Mutating a minibinder against a putative quinol monooxygenase

The target is a putative quinol monooxygenase from Cupriavidus.

Target sequence: MHAVVVTIEVLPEKRNAFRDAILTNAAQSLAIEPGCFTFDVLESPTEPAFLLYEIYRDAAAFKDHLAMRHFHDFDRATSAWLVSKKVAEYGRLESERLESKP

Starting binder sequence: DEALEEFFEALGADEEEREAFREIFEEMKRLDEDEVFELASDIADELKERFEKSGDSRRFLEAMAALRRILRRIRAQ

In silico complex, binder last:
Amino acid sequence: MHAVVVTIEVLPEKRNAFRDAILTNAAQSLAIEPGCFTFDVLESPTEPAFLLYEIYRDAAAFKDHLAMRHFHDFDRATSAWLVSKKVAEYGRLESERLESKP
Amino acid sequence: DEALEEFFEALGADEEEREAFREIFEEMKRLDEDEVFELASDIADELKERFEKSGDSRRFLEAMAALRRILRRIRAQ
Repeated sequence: MHAVVVTIEVLPEKRNAFRDAILTNAAQSLAIEPGCFTFDVLESPTEPAFLLYEIYRDAAAFKDHLAMRHFHDFDRATSAWLVSKKVAEYGRLESERLESKP
Repeated sequence: DEALEEFFEALGADEEEREAFREIFEEMKRLDEDEVFELASDIADELKERFEKSGDSRRFLEAMAALRRILRRIRAQ
């Protein structure tokens, strides 16, 4: 699986609008993209800042996401609101279960 | 189908709209993957616009969650 971590800071006065926009984009991605498995949106309790945790089938599925109409609509609506944006991509390693089994 | 009923409840769909969507989702079962994707994208975009005009973003999110489950079922056939 292919993981993407996005960290975003927005203009303080755009925090609520960005929250709505990213939740909309996340919901559309999860609904219509078969290769989008996870799209978690985390919001800082103190800063106008967000962390997105996305899981895709593979890197090609993430490239497909970047070509979607709903992504372009989101990007166009929000790009002027961004103070910073960092995108980091990872290969997801399988975790071994470290637990006592009943 | 629970996902379909959740979808209709989120939309507040009357009987006419429910029947229209049932026909759309039945037709999707006969479409190829690219055609299903295009139609699903069009549905999502139309619902987004509808619920933005009404200010009902919560119902939109609920409709998308239900649509996700409906589409997974269609694609699994």

All structures and outcomes here are computed rather than measured, so real binding may differ.

1. The first round mutates binder arginine 68 to tyrosine. From helix 4, the arginine lies against target Leu30 and Ala31 and hydrogen-bonds to the target backbone at Leu30 and Phe37. Relative to the starting design, our baseline, the mutation is predicted to reduce binding sharply. The binder cannot be placed reliably, perhaps because a rigid ring fits poorly where a flexible, positive side chain sat.

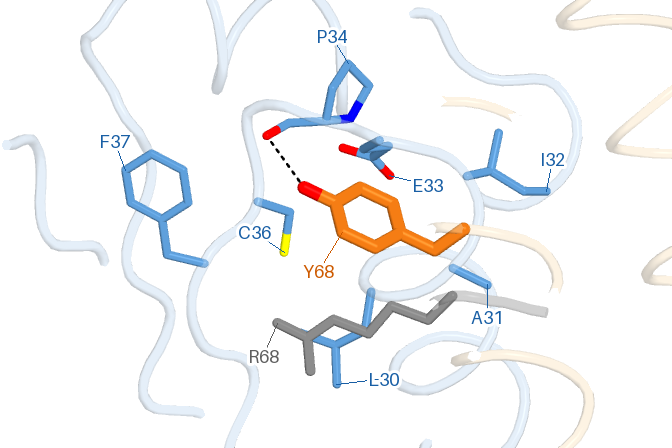
Arginine 68 to tyrosine, with the old side chain gray, the new one orange and target residues, including Leu30, Ala31 and Phe37, blue. These views use one predicted model apiece and draw its polar contacts as dashes; the text follows the consensus of the predictions, so the two can differ.

2. Next come glutamate 9 to arginine in binder helix 1 and serine 57 to leucine in helix 4. Neither original residue touches the target consistently. Scoring the pair suggests better binding, and it becomes the baseline. Leu57 now rests against target Asp20, while Arg9 finds no lasting partner. Added packing is a plausible reason, but neither mutation is tested alone.

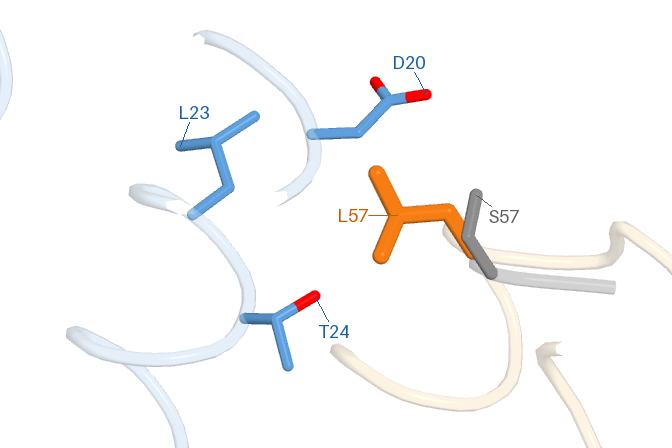
Serine 57 to leucine, with target Asp20, Leu23 and Thr24.

3. Helix 4 takes phenylalanine 60 to tryptophan and leucine 71 to glutamine. The phenylalanine covers target Thr24 and Gln28, and the leucine meets target Ile32. Predicted affinity comes out far behind the baseline. No dependable binding arrangement emerges; the larger ring, the loss of a hydrophobic side chain, or both could be responsible.

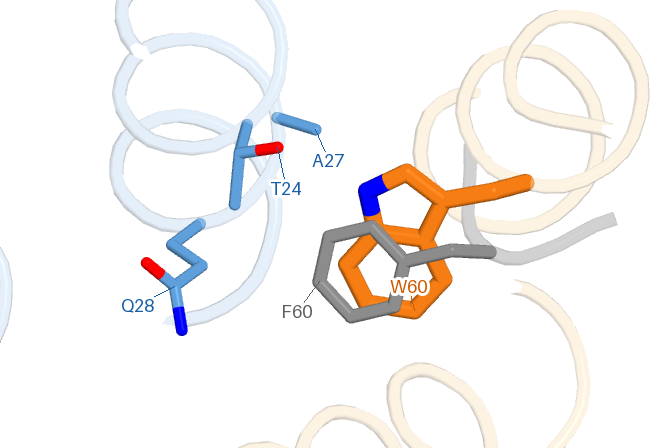
Phenylalanine 60 to tryptophan, with target Thr24, Ala27 and Gln28.

4. Binder methionine 64, which lies over target Ala27 and Ala31, goes to phenylalanine. This binder is expected to engage the target less tightly than the baseline. The ring contacts target Ala27 and Gln28, and binder Lys48 gains a salt bridge to target Asp73. However, binder Phe37, Asp42 and Asp45 lose their respective interactions with target Ile32, Arg69 and Gln28, suggesting that the ring disturbs how helix 3 sits.

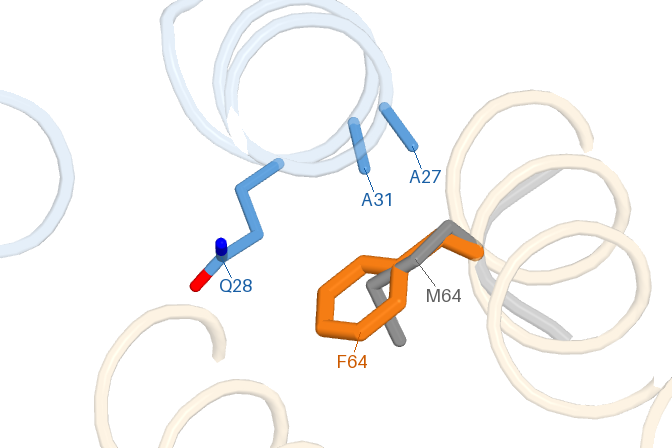
Methionine 64 to phenylalanine, with target Ala27, Gln28 and Ala31.

5. On binder helix 3, phenylalanine 37 to valine replaces a ring touching target Ile32 and Met68. The modelled grip is tighter than before, and the mutation joins the baseline. Val37 keeps only the Met68 contact. Binder Glu33 now meets target Pro34, binder Ala44 meets target Gln28, and binder Arg75 hydrogen-bonds to the target's Ala31 backbone. In exchange, binder Asp45 and Arg68 lose hydrogen bonds to target Gln28 and Leu30 respectively, and binder Met64 leaves Ala31. The smaller residue probably lets the helices settle more favorably.

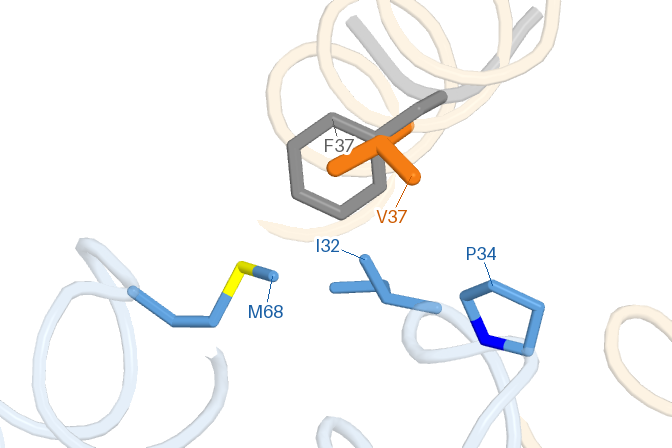
Phenylalanine 37 to valine, with target Ile32, Pro34 and Met68.

6. Binder serine 41, which has a backbone hydrogen bond with target Arg69, goes to alanine. This does essentially nothing to predicted binding, so the serine stays. Binder Ala41, Ala40 and Ala44 all reach target Ile32, and binder Val37 reaches target Pro34, but Ala44 leaves target Gln28. The gains and losses may cancel.

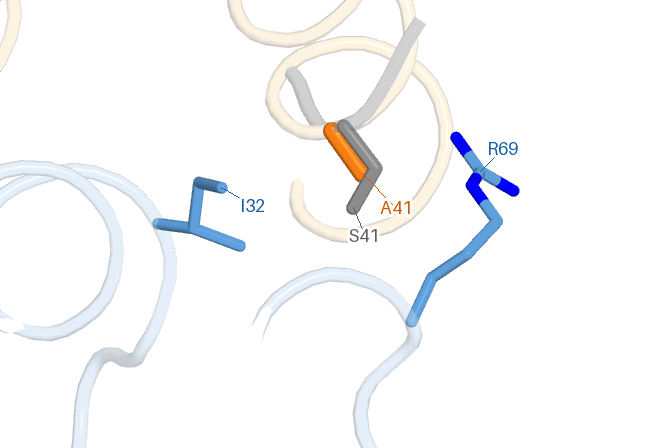
Serine 41 to alanine, with target Ile32 and Arg69.

7. Leucine 67 to isoleucine alters a helix 4 residue that only grazes target Ala31. The calculation suggests unchanged binding, and the baseline stands. Binder Ile67 and Met64 settle against Ala31, while binder Arg75 loses its hydrogen bond there, apparently an even trade.

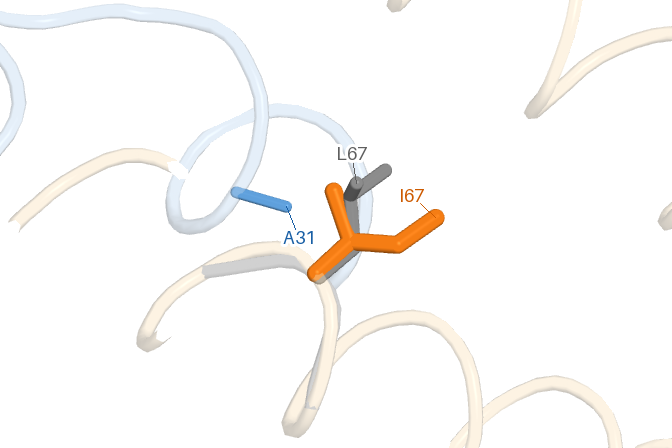
Leucine 67 to isoleucine, with target Ala31.

8. Leucine 11 to isoleucine falls in binder helix 1, where the leucine has no persistent target contact. Computed affinity comes out even with the baseline, which is kept. Ile11 also stays clear of the target, presumably why the swap matters little.

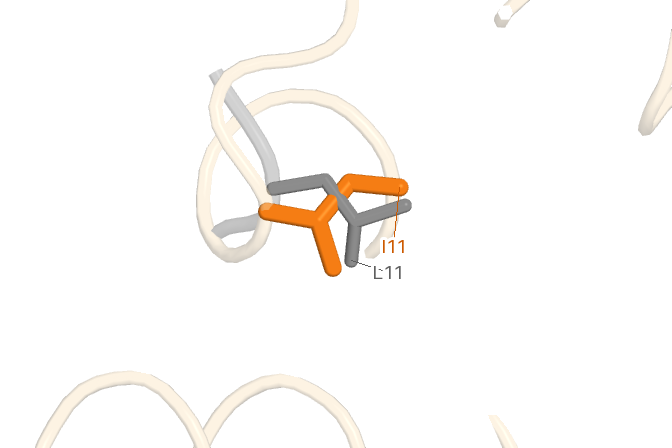
Leucine 11 to isoleucine, with no target residue near enough to draw.

9. Aspartate 42 to serine removes a helix 3 charge paired with target Arg69. The variant is predicted to engage the target about as tightly as the baseline and is not kept. Ser42 only brushes Arg69, so this salt bridge seems dispensable.

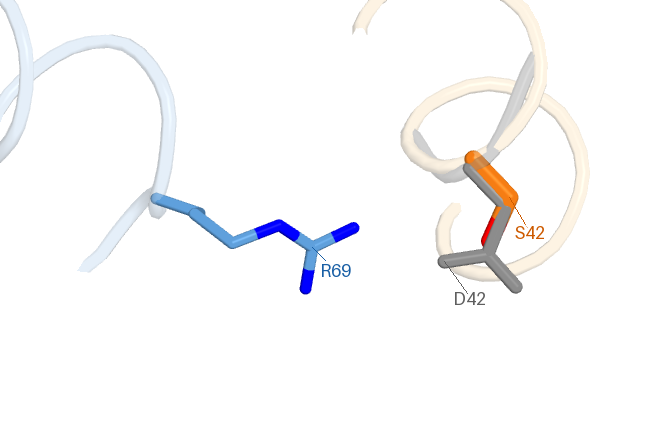
Aspartate 42 to serine, with target Arg69.

10. Alanine 44, on binder helix 3 against target Gln28, goes to isoleucine. The predicted grip is much looser than before. Ile44 touches Gln28 and target Ile32, binder Ala40 and Leu71 also reach Ile32, and binder Arg75 loses its hydrogen bond to target Ala31. Despite the added contact, a bulky branched side chain may crowd closely apposed helices.

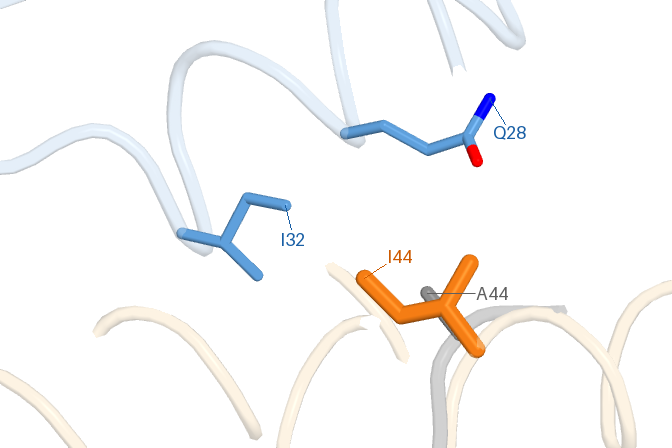
Alanine 44 to isoleucine, with target Gln28 and Ile32.

11. Binder aspartate 42 to glutamate lengthens the acid paired with target Arg69. The expected effect on binding is essentially nil, and aspartate stays. Glu42 hardly reaches Arg69, and binder Ala44 slips off target Gln28. Again the salt bridge appears to contribute little.

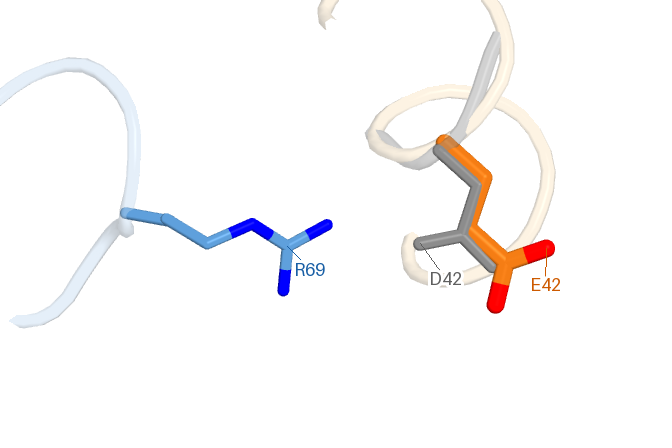
Aspartate 42 to glutamate, with target Arg69.

12. Binder alanine 44 to serine adds a hydroxyl to the side chain resting on target Gln28. Scoring suggests unchanged binding, so alanine remains. Ser44 hydrogen-bonds to Gln28 and touches target Ile32, and binder Met64 also meets Gln28. Serine is probably small enough to fit, with its hydrogen bond merely repaying the cost of shedding water.

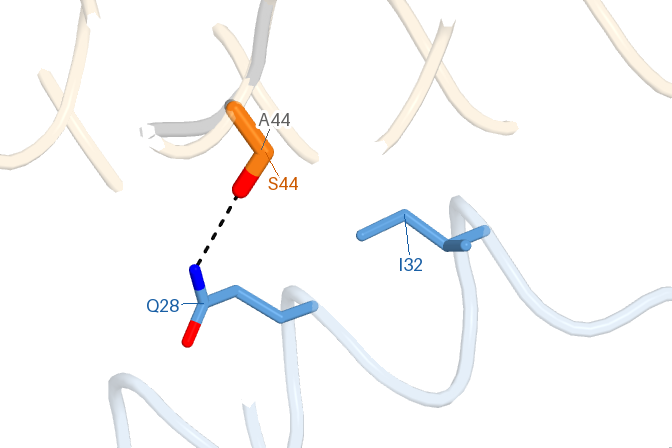
Alanine 44 to serine, with target Gln28 and Ile32.

13. Binder arginine 68 goes to lysine. In this baseline the arginine lies along target Leu30 and Ala31 and hydrogen-bonds to the target's Phe37 backbone. Predicted affinity comes out level, and arginine is retained. Lys68 keeps the packing without the hydrogen bond. Taken with the tyrosine result, this suggests that a long, flexible, positive side chain matters more than that bond.

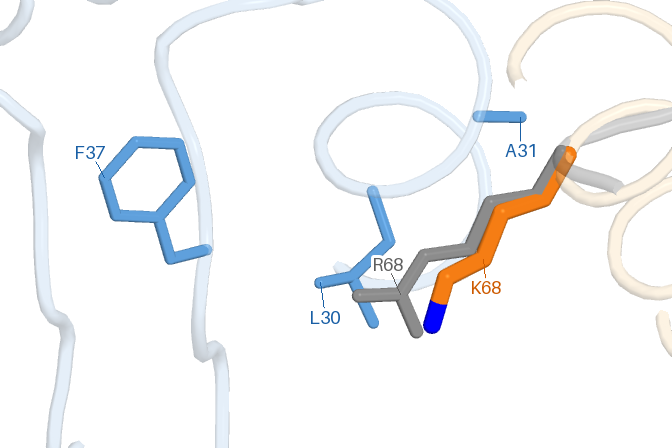
Arginine 68 to lysine, with target Leu30, Ala31 and Phe37.

14. This round combines binder alanine 40 to tryptophan with phenylalanine 60 to leucine. The alanine skims target Ile32 from helix 3, and the phenylalanine covers target Thr24 and Gln28. The modelled binder engages far less tightly than the baseline. Trp40 lies on target Ala31 and Ile32, while Leu60 scarcely reaches Thr24. Binder Lys48 and Met64 pick up Gln28, but binder Glu33 leaves target Pro34 and binder Arg68 loses its bond to target Phe37. Crowding at 40, lost packing at 60, or both may be to blame.

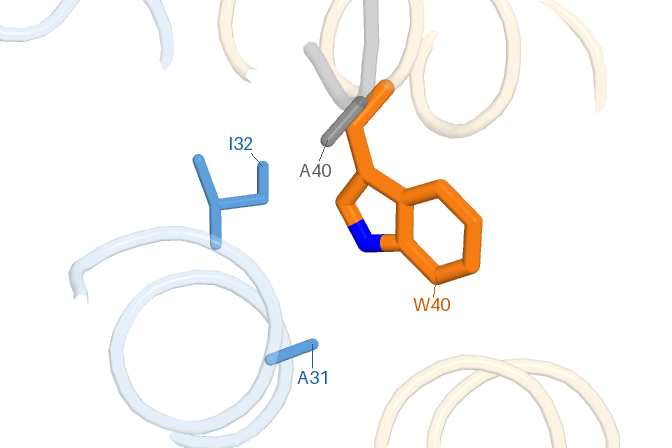
Alanine 40 to tryptophan, with target Ala31 and Ile32.

15. Binder aspartate 42 to arginine reverses the charge paired with target Arg69. The computed grip is no tighter or looser than before, leaving the baseline in place. Arg42 makes only glancing contact with Arg69. Binder Asp45, which also pairs with Arg69 in the baseline, may make an acid at 42 redundant.

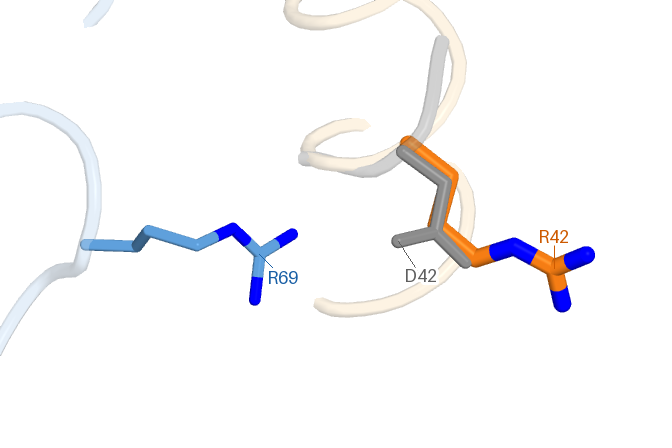
Aspartate 42 to arginine, with target Arg69.

16. Binder leucine 67, in light contact with target Ala31, goes to arginine. The mutation is predicted to reduce binding greatly relative to the baseline. No trustworthy complex is available to inspect. Since isoleucine is tolerated, a long, charged side chain may be unwelcome beside this nonpolar patch.

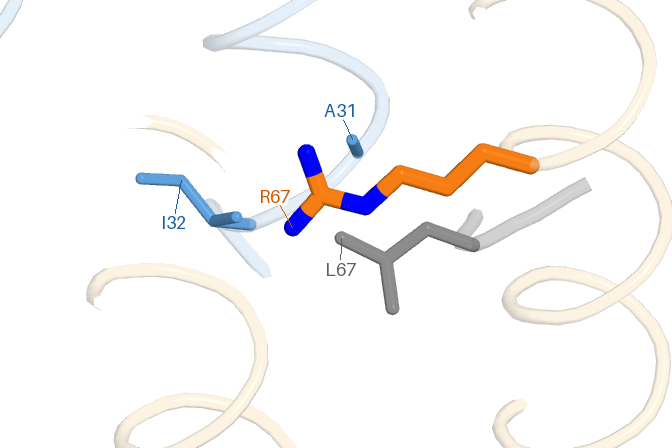
Leucine 67 to arginine, with target Ala31 and Ile32.

17. Binder helix 3 takes valine 36 to isoleucine and alanine 44 to serine. The valine has no regular target contact, and the alanine touches target Gln28. The prediction suggests unchanged binding, and neither is kept. Ile36 stays off the interface, Ser44 hydrogen-bonds to Gln28, and binder Met64 meets Gln28, much as with serine alone, so Ile36 seems to add little.

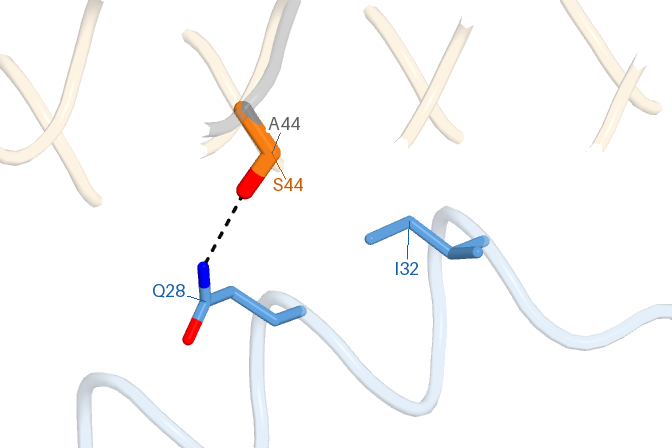
Alanine 44 to serine, with target Gln28 and Ile32.

The best design overall comes from round 5 and carries glutamate 9 to arginine, phenylalanine 37 to valine and serine 57 to leucine. It is predicted to bind far better than the starting design, with a confidently modelled interface.

Final binder sequence: DEALEEFFRALGADEEEREAFREIFEEMKRLDEDEVVELASDIADELKERFEKSGDLRRFLEAMAALRRILRRIRAQ

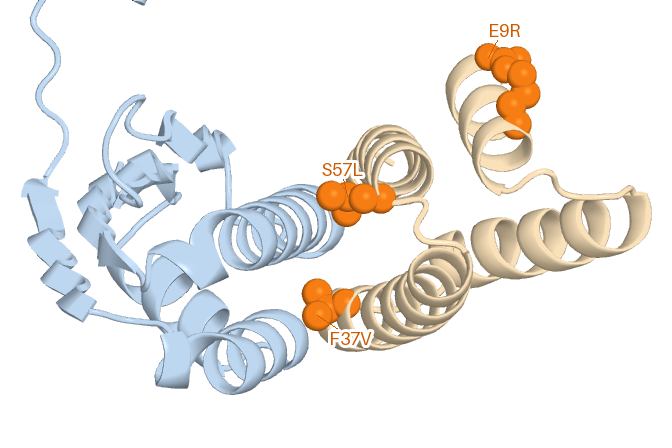
The final complex, with the target pale blue, the binder pale orange and the mutated side chains as orange spheres.

The predictions favor a binder whose helices 3 and 4 fit closely against the target helix spanning Asp20 to Ile32. On binder helix 4, that means hydrophobic packing from Leu57, Phe60, Leu61 and a flexible Met64, leucine or isoleucine at 67, arginine or lysine at 68, and Arg75 reaching the target backbone. On helix 3, they favor valine over phenylalanine at 37 and a small residue at 44. Binder Glu38, Asp42 and Asp45 pair with target Arg69, though position 42 tolerates a neutral or reversed charge.

The predictions argue against phenylalanine at binder position 64, tyrosine at 68, isoleucine at 44 and arginine at 67. Replacing Phe60 also looks risky, as do tryptophan at 40 and glutamine at 71, although those mutations are only tested in pairs.